# A minibinder against a bacterial MarR family regulator

The site on this bacterial MarR family transcriptional regulator posed a mixed chemical problem. Aromatic and aliphatic side chains lay among arginines, so a binder had to cover greasy surface while accommodating positive charges that are costly to take out of water.

Target sequence: MPAKHTAPAIEIQRAYDSKPGGTAYRVLVDRFWPRGLRKADLQPDAWARDLAPTSALIKWFGHQPDRWAEFRERYMDELSAPESKDALAGLLAAAEGRDVILLYGARDDEHNQAVVLREVLQGIKGQGAGKAARAKK

Starting binder, 93 residues: EELRLELIVFFGFEYIFGDGEPSYINVLIYRDPRGREVEIVLIVDEDGNIYLYVFPRLNGLDVDDPEVQREVRRALREFRREAREWLRRRRRR

The predicted pose of the binder on its target:
């Protein structure tokens, strides 16, 4: 009897609260390295800096919650670029079926780039997972 | 030389890392005639410590290229002046 495969989870975690260890693929998605965190202490598997919002978008957003809706739209537009689509696929490939933890530095756990990036990555996996589910016996 | 690298992005802004006090950041992006890019990020914290990062972008320029290093040194000199002014303004408030 073939075993069912469950699609890997994509989670987000604040970098300042994250501990290394476990089996997840841990990816830092900040454009600027979180000050005060040493590489040896954070130990991300990758720093996906080019998937983070551009510095210009970060400056504009300024952590203003009332700009969240527009930030989300503009960041999704940035992620639609061919280079970003390739990098998104590359992130999932590098994870090699492991669960993914997106690490972010912002204090606001509801209005940050990792929230958007998780949604985008889940959409890509959902397309692949949907095909696999339909093919089951 | 200067004609080989074009400054295409230059701005500064305040940014808060973690639970700390504001830092000040300059971001500069240079492009060569072939479209290769390098990004320079300069950060000063509330204590006046300066952090410098140089990132190649999109099959980018070698960060050790003499022309890249010249622009890095120029950017750092200018940023030291901006950092002193920024710190002065914060202390007067």
């Amino acid at each position: 009897m073939p075993a069912k495969h469950t699609a890997p989870a994509i989670e987000i975690q604040r970098a300042y609260d994250s501990k290394p260890g476990g089996t997840a693929y841990r990816v830092l998605v900040d454009r600027f390295w979180p000050r005060g965190l040493r590489k040896a202490d954070l130990q991300p598997d990758a720093w996906a800096r080019d998937l983070a919002p551009t510095s210009a978008l970060i400056k504009w957003f300024g952590h203003q919650p009332d700009r969240w809706a527009e930030f989300r739209e503009r960041y999704m537009d940035e992620l639609s670029a061919p280079e970003s689509k390739d990098a998104l696929a590359g992130l999932l490939a590098a994870a090699e079926g492991r669960d993914v933890i997106l690490l972010y530095g912002a204090r606001d756990d509801e209005h940050n780039q990792a929230v958007v990036l998780r949604e985008v990555l889940q959409g890509i996996k959902g397309q692949g997972a949907g095909k696999a589910a339909r093919a089951k016996k | 030389e200067e004609l080989r690298l074009e400054l295409i992005v230059f701005f500064g802004f305040e940014y808060i890392f973690g639970d700390g006090e504001p830092s000040y950041i300059n971001v500069l992006i240079y492009r060569d005639p072939r479209g290769r890019e390098v990004e320079i990020v300069l950060i000063v914290d509330e204590d006046g410590n300066i952090y410098l990062y140089v990132f190649p972008r999109l099959n980018g320029l070698d960060v050790d290229d003499p022309e890249v290093q010249r622009e890095v040194r120029r950017a750092l000199r200018e940023f030291r002046r901006e950092a002193r002014e920024w710190l002065r303004r914060r202390r007067r408030r």

All structures described here, and all gains, losses and neutral effects, were computational estimates rather than measurements. Each candidate was built from the incumbent, the best design at that point, and compared with it.

## The binder's sheet

The binder bearing F17R, G18S, V27E and R57H was predicted to stick to the target far worse than the incumbent, which was still the starting design. No reliable binding mode emerged. Binder Phe17, on the first strand, had rested against target Phe32, Pro34 and Arg35, and Val27, on the second, against target Phe32 and Ser55. Charges in these nonpolar contacts were the likely problem, though the loop substitutions at 18 and 57 could not be excluded.

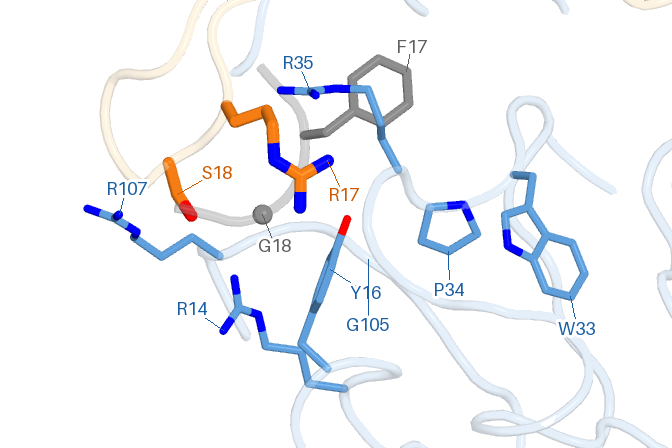
F17R and G18S laid onto the earlier pose near target Pro34, Arg35 and Arg107, with old side chains gray, new ones orange and target residues blue. In every panel, a dashed line is a polar contact in that particular model; the text counts only contacts that most of the models share.

With I25V, E39M and F55E, the binder's predicted affinity fell steeply, and its placement became uncertain. Binder Glu39, on the third strand, had formed salt bridges with target Arg31 and Arg49, which methionine could not replace. On the fourth strand, glutamate removed the Phe55 ring that had covered target Trp47 and Arg49, while valine shortened the Ile25 side chain facing target Phe32.

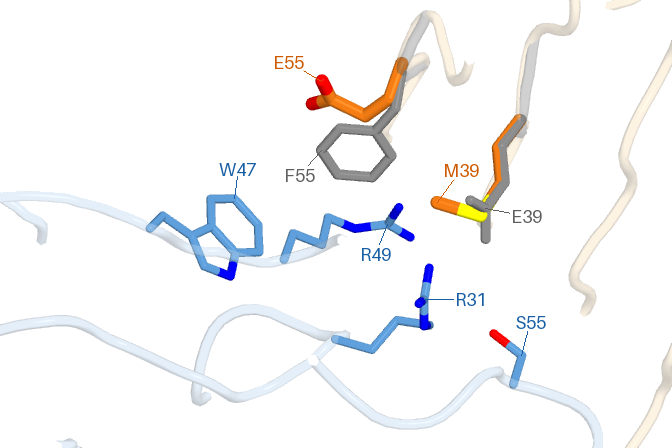
E39M and F55E laid onto the earlier pose beside target Arg31, Trp47 and Arg49.

Carrying Y15M, Y51A and F55W, the binder formed a weaker modelled interaction than the incumbent. Binder Tyr15 had reached target Phe32, Ile58 and His63, whereas methionine kept only Phe32. Trp55, despite its larger ring, retained target Arg49 but lost Trp47. Position 51 contributed little contact as either residue, so reduced coverage at 15 and 55 seemed the better explanation.

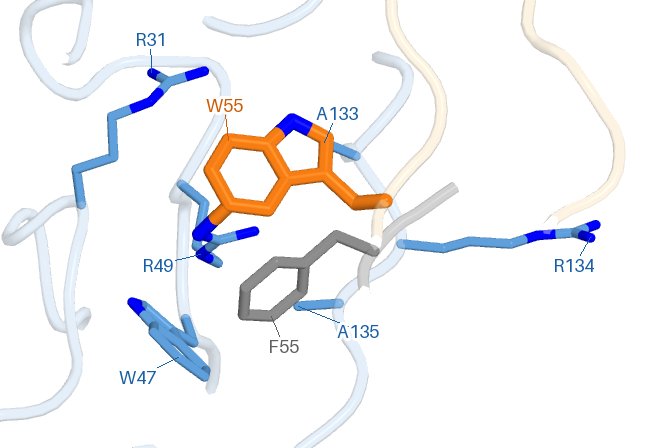
F55W beside target Arg31, Trp47 and Arg49.

## The first strand and its adjoining loop

Edited by I16P, G18E and V41T, the binder was expected to bind much less strongly. Binder Gly18 had only grazed the target, while glutamate met His63 and hydrogen-bonded with Arg107 there. Binder Thr41 kept the contact with target Phe32 and added a hydrogen bond to Arg49. However, binder Phe17 lost target Pro34. Proline at 16, which cannot donate a backbone hydrogen bond, may have distorted the strand, as might the loss of the flexible glycine.

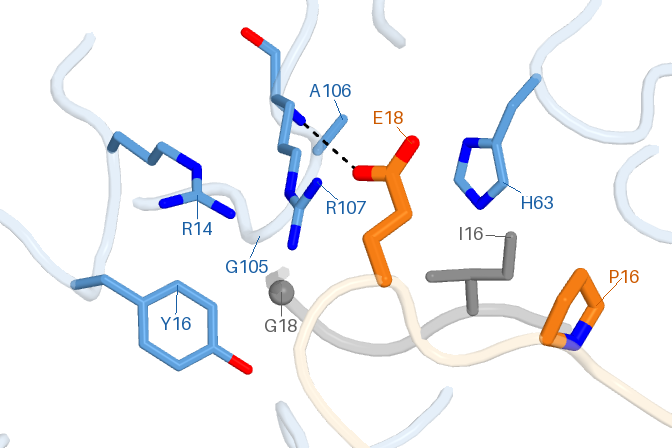
G18E and I16P near target His63 and Arg107.

The binder was altered by F17Y, G18D, P22I and E82R, and its predicted grip loosened greatly. Binder Asp18 gained a salt bridge with target Arg14 and a backbone hydrogen bond to Arg107. Meanwhile, binder Tyr17 held only target Arg35, and Tyr15 also came off Phe32. Positions 22 and 82 stayed clear of the target. The new polar contacts apparently could not repay the lost aromatic packing.

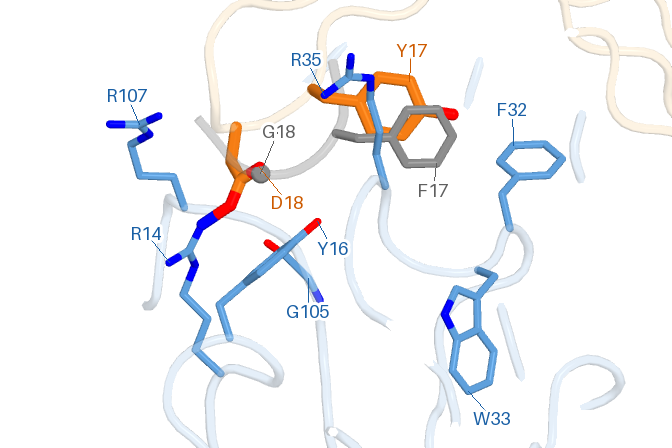
G18D and F17Y near target Arg14, Phe32, Arg35 and Arg107.

The computed effect of F13V, Y15E and V27H was severely detrimental, leaving no dependable pose. Binder Phe13 had lain against target Phe32, Ile58 and Lys59, and all the replaced residues had shared Phe32. Smaller or more polar side chains probably left that ring poorly buried.

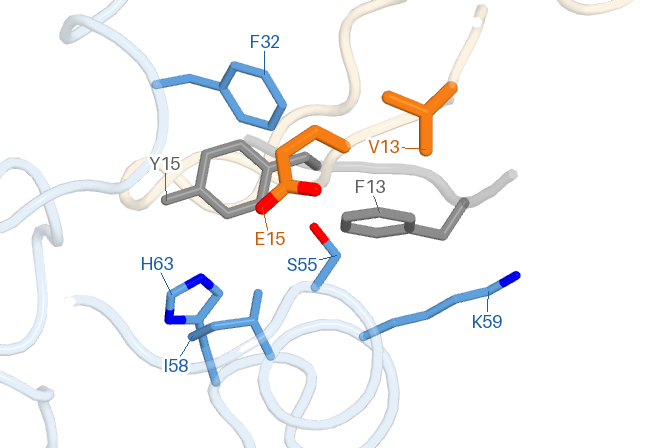
Y15E and F13V beside target Phe32, Ile58, Lys59 and His63.

The candidate with F11E, F17Y, V27L and F55D was predicted to hold the target far less well than the incumbent. Binder Glu11 formed a salt bridge with target Lys59 but gave up the contacts of Phe11 with Ser55 and Ala56. Binder Asp55 likewise paired with target Arg49 and lost Trp47. Tyr17 gained hydrogen bonds to target Asp30 and the Phe32 backbone. Yet binder Phe13, Tyr15, Ile25 and the new Leu27 all lost target Phe32, which binder Tyr53 picked up. Charge pairing seemed a poor exchange for the original nonpolar fit.

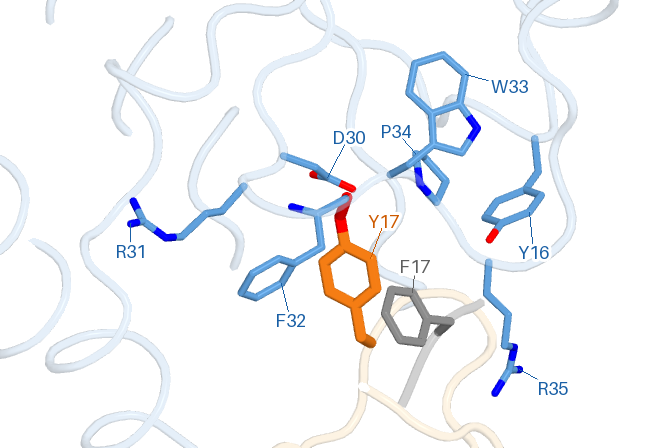
F17Y beside target Asp30, Phe32, Trp33 and Pro34.

When the binder carried F11R, F13L, D19S and I25M, its expected affinity dropped sharply, and no convincing complex formed. Binder Arg11 would have faced the like charge of target Lys59, while the substitutions at 13 and 25 reshaped the cover over target Phe32. Loop residue Asp19 had merely brushed target Arg14 and Arg107, making it a less obvious suspect.

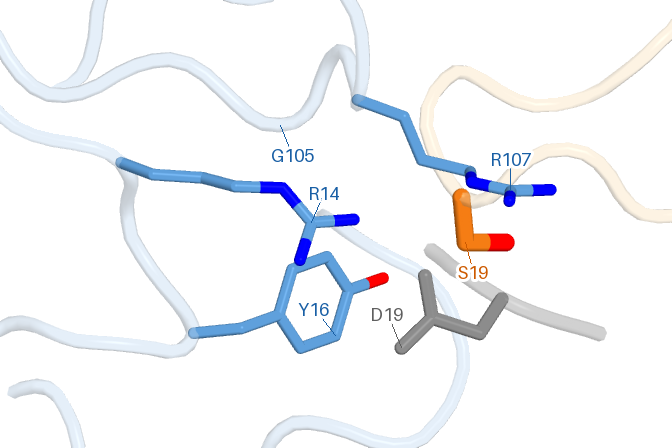
D19S near target Arg14, Tyr16 and Arg107.

## The helix, loops and sheet margins

Carrying P22V, Y51S, E85R and R90L, the binder formed a modelled interaction that roughly matched the incumbent's. These strand and helix positions had no persistent target contact before or after, which probably explained the tolerance. Binder Leu58 newly touched target Asp50, but the substitutions were not carried forward.

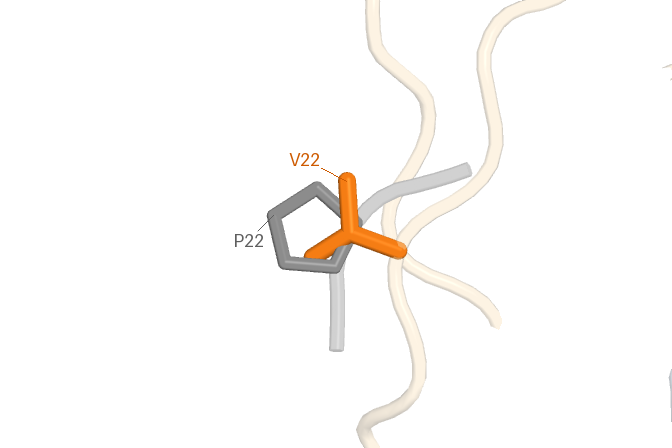
P22V, with no target residue close enough to be drawn.

With Y15L, G18W, V27Y and E39L, the binder was predicted to bind much less strongly, and it could not be placed with confidence. Leucine at 39 removed the charge that had paired with target Arg31 and Arg49. Leucine at 15 removed a ring from target Phe32, while the bulky residues at 18 and 27 may have crowded the interface.

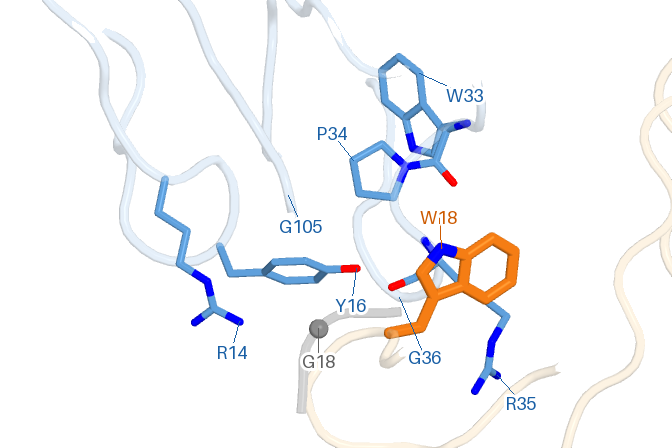
G18W laid onto the earlier pose near target Arg14, Tyr16 and Arg35.

The binder was altered by R57I, L58N and V63P. Its predicted grip tightened, and this candidate became the incumbent. Leu58 had skimmed target Glu83, and none of the new loop residues made steady contact, so the contacts did not explain the gain. Proline may have stiffened the loop, or removing an arginine may have eased repulsion from this basic site.

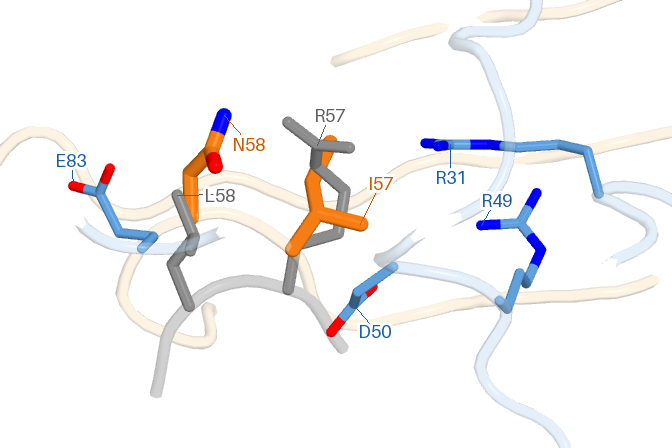
L58N and R57I near target Arg49, Asp50 and Glu83.

The computed effect of I16T, E21S, V72A and R90F was favorable, and the resulting binder took over as incumbent. In the preceding incumbent, Ile16 had made a backbone hydrogen bond to target His63, which Thr16 only grazed. Strand position 21 remained at the fringe of target Arg35, and helix positions 72 and 90 stayed out of contact. These contacts offered no clear cause.

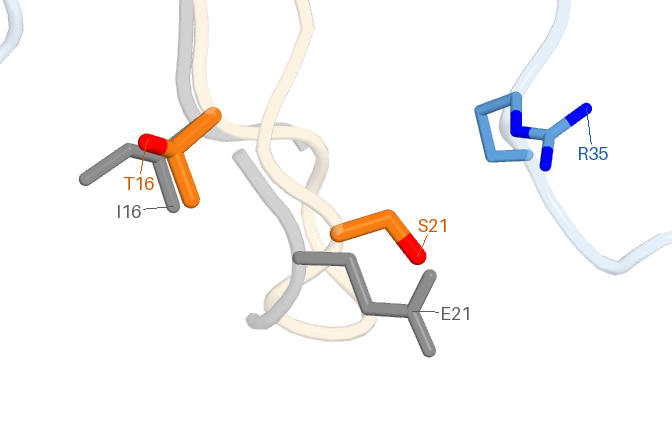
I16T and E21S, with target Arg35.

## The charged rim and aromatic face

The binder bearing F11Y, D19T and F55M was expected to stick far worse than the incumbent. Binder Tyr11 kept its packing and added a hydrogen bond to the backbone of target Ala56. Asp19 had by now settled against target Tyr16 and Arg35, and threonine traded the latter for a backbone hydrogen bond to Arg107. Met55 left target Trp47 for Arg31 and Asp50, keeping Arg49. Despite new packing by binder Ile43 and Tyr53, the loss of salt bridges from binder Glu39 to target Arg49 and binder Asp45 to target Arg35 may have been decisive.

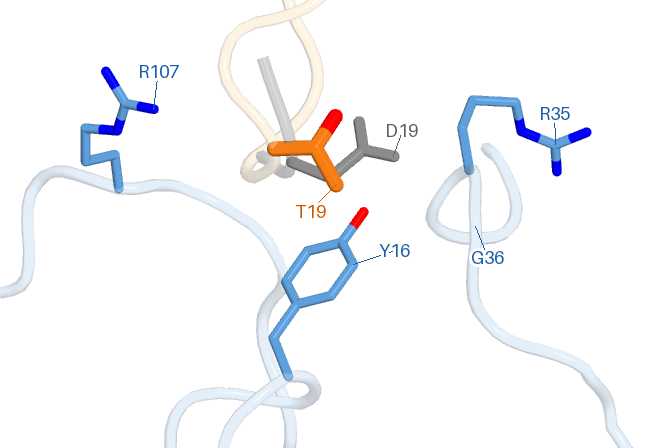
D19T near target Tyr16, Arg35 and Arg107.

With G20K, E39Y and I57R, predicted affinity fell a long way, and no trustworthy pose remained. Tyrosine erased the charge of binder Glu39, which had bridged target Arg31 and Arg49 and hydrogen-bonded to Ser55. Added positive charge at 20, near target Arg107, and at loop position 57 plausibly compounded the loss.

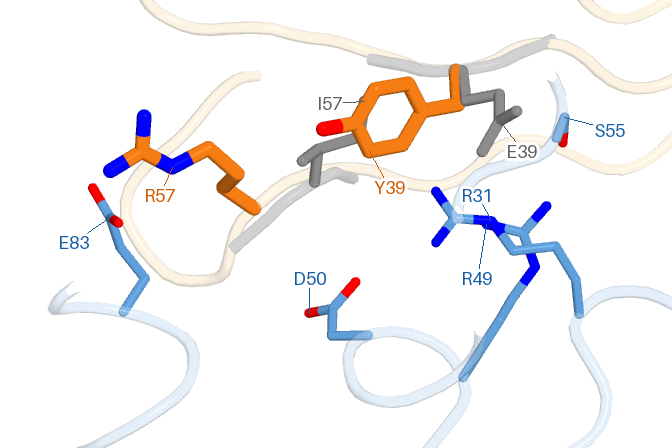
E39Y and I57R laid onto the earlier pose near target Arg31, Arg49 and Asp50.

Carrying F11E, Y15R, F17L and P33E, the binder formed a far weaker modelled interaction, with no well-defined geometry. Loop residue Pro33 had been away from the interface. The other substitutions stripped rings from the first strand, probably uncovering the target surface from Pro34 across Phe32 to Ala56.

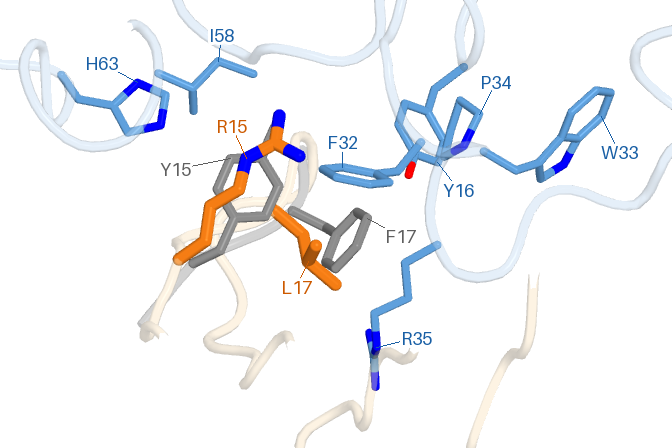
F17L and Y15R beside target Phe32, Pro34, Ile58 and His63.

Edited by T16H, D19M and I57K, the binder was expected to bind much less strongly. Binder His16 restored the backbone hydrogen bond to target His63, while Lys57 lost a faint contact with target Asp50. Met19 kept target Tyr16, but both it and binder Asp45 lost their packing against target Arg35. Losing an acid beside that arginine was a plausible cause.

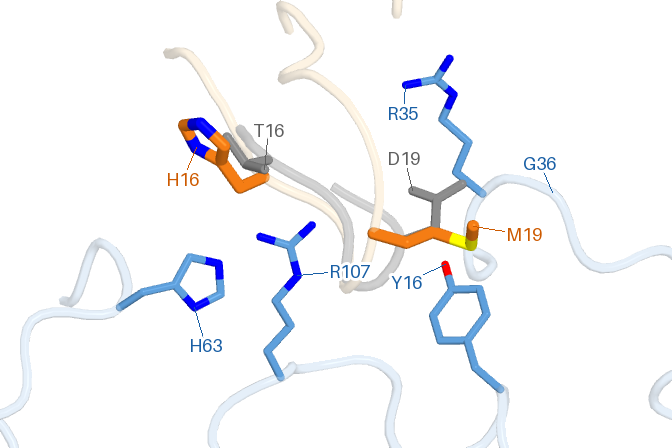
D19M and T16H near target Tyr16, Arg35 and His63.

The binder was altered by F13H, F17M, E39Q and F55L, and its computed grip slackened drastically, leaving its position unresolved. Glutamine kept the shape of binder Glu39 without its charge. The other substitutions replaced phenyl rings facing target Phe32 and Trp47, so both charge pairing and packing probably suffered.

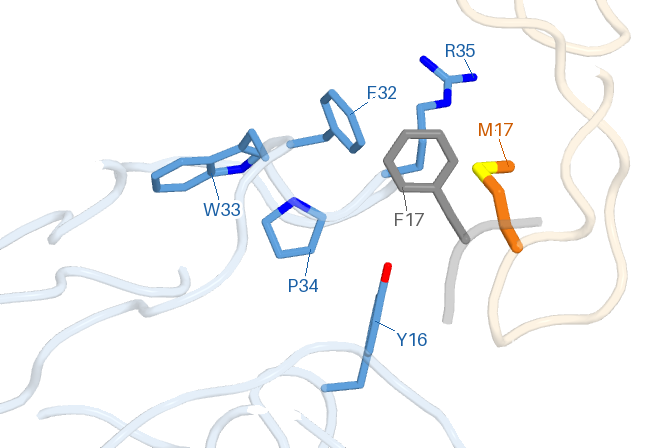
F17M laid onto the earlier pose beside target Phe32, Pro34 and Arg35.

The predicted effect of G18I, G20R, S21N and F55Y was strongly detrimental. Binder Tyr55 preserved the contacts with target Trp47 and Arg49, pointing suspicion toward the other substitutions. The incumbent's Gly18 had made backbone hydrogen bonds to target Arg14 and Arg107, which isoleucine replaced with packing. Binder Arg20 met target Arg35, while Asn21 drew away and Asp19 lost target Tyr16 and Arg35. The loop appeared to fit poorly without its glycines.

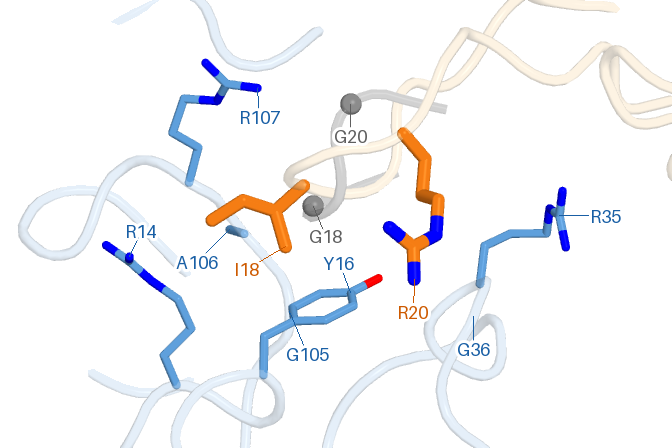
G18I and G20R near target Arg14, Tyr16, Arg35 and Arg107.

The binder bearing F13I, I25L and F55I was predicted to stick far worse than the incumbent and had no credible pose. The replaced residues had covered target Phe32, Lys59, Trp47 and Arg49. All the replacements were hydrophobic, suggesting that side-chain shape mattered as well as greasiness.

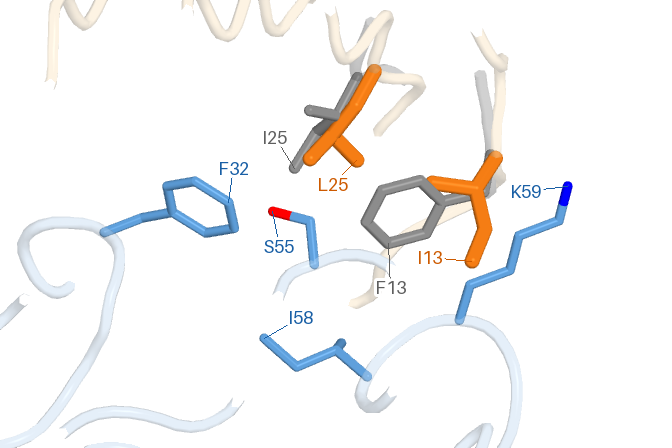
F13I and I25L beside target Phe32, Ile58 and Lys59.

## The whole interface

The best design combined R57I, L58N and V63P with I16T, E21S, V72A and R90F. Its predicted binding was far better than that of the start, with a confidently modelled interface.

Final sequence: EELRLELIVFFGFEYTFGDGSPSYINVLIYRDPRGREVEIVLIVDEDGNIYLYVFPINNGLDPDDPEVQREARRALREFRREAREWLRRFRRR

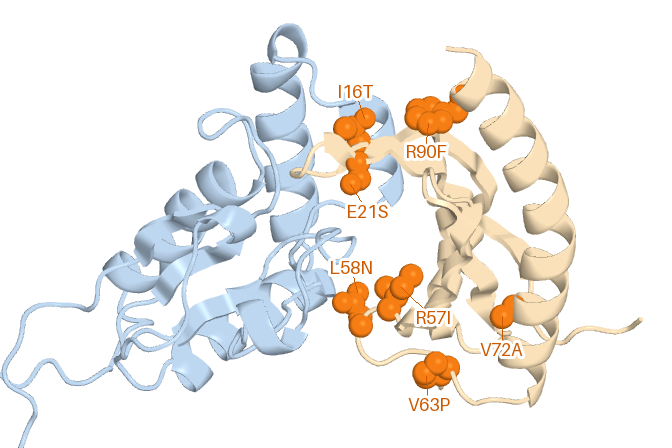
The final complex, with the target pale blue, the binder pale orange and side chains differing from the start as orange spheres.

Because substitutions always came in groups, preferences at individual positions remained inferences. The predictions favored a nonpolar face around target Phe32, built from the rings of binder Phe13, Tyr15 and Phe17 and supported by Ile25 and Val41. Binder Phe11 and Val27 extended it over target Ser55, and Phe55 covered target Trp47 and Arg49.

At the rim, the predictions favored acids at binder 39, for target Arg31 and Arg49, and at 19 and 45, near target Arg35. They also favored glycine at 18, whose backbone reached target Arg14 and Arg107. In the final model, binder Tyr51 hydrogen-bonded to target Arg35 and the backbone of Asn58 to target Asp50.

The predictions argued against trading interface rings for charged or aliphatic side chains, neutralizing binder Glu39, or giving position 18 a side chain, even where new polar contacts appeared. The modelled gains came from peripheral substitutions that left the central residues in place.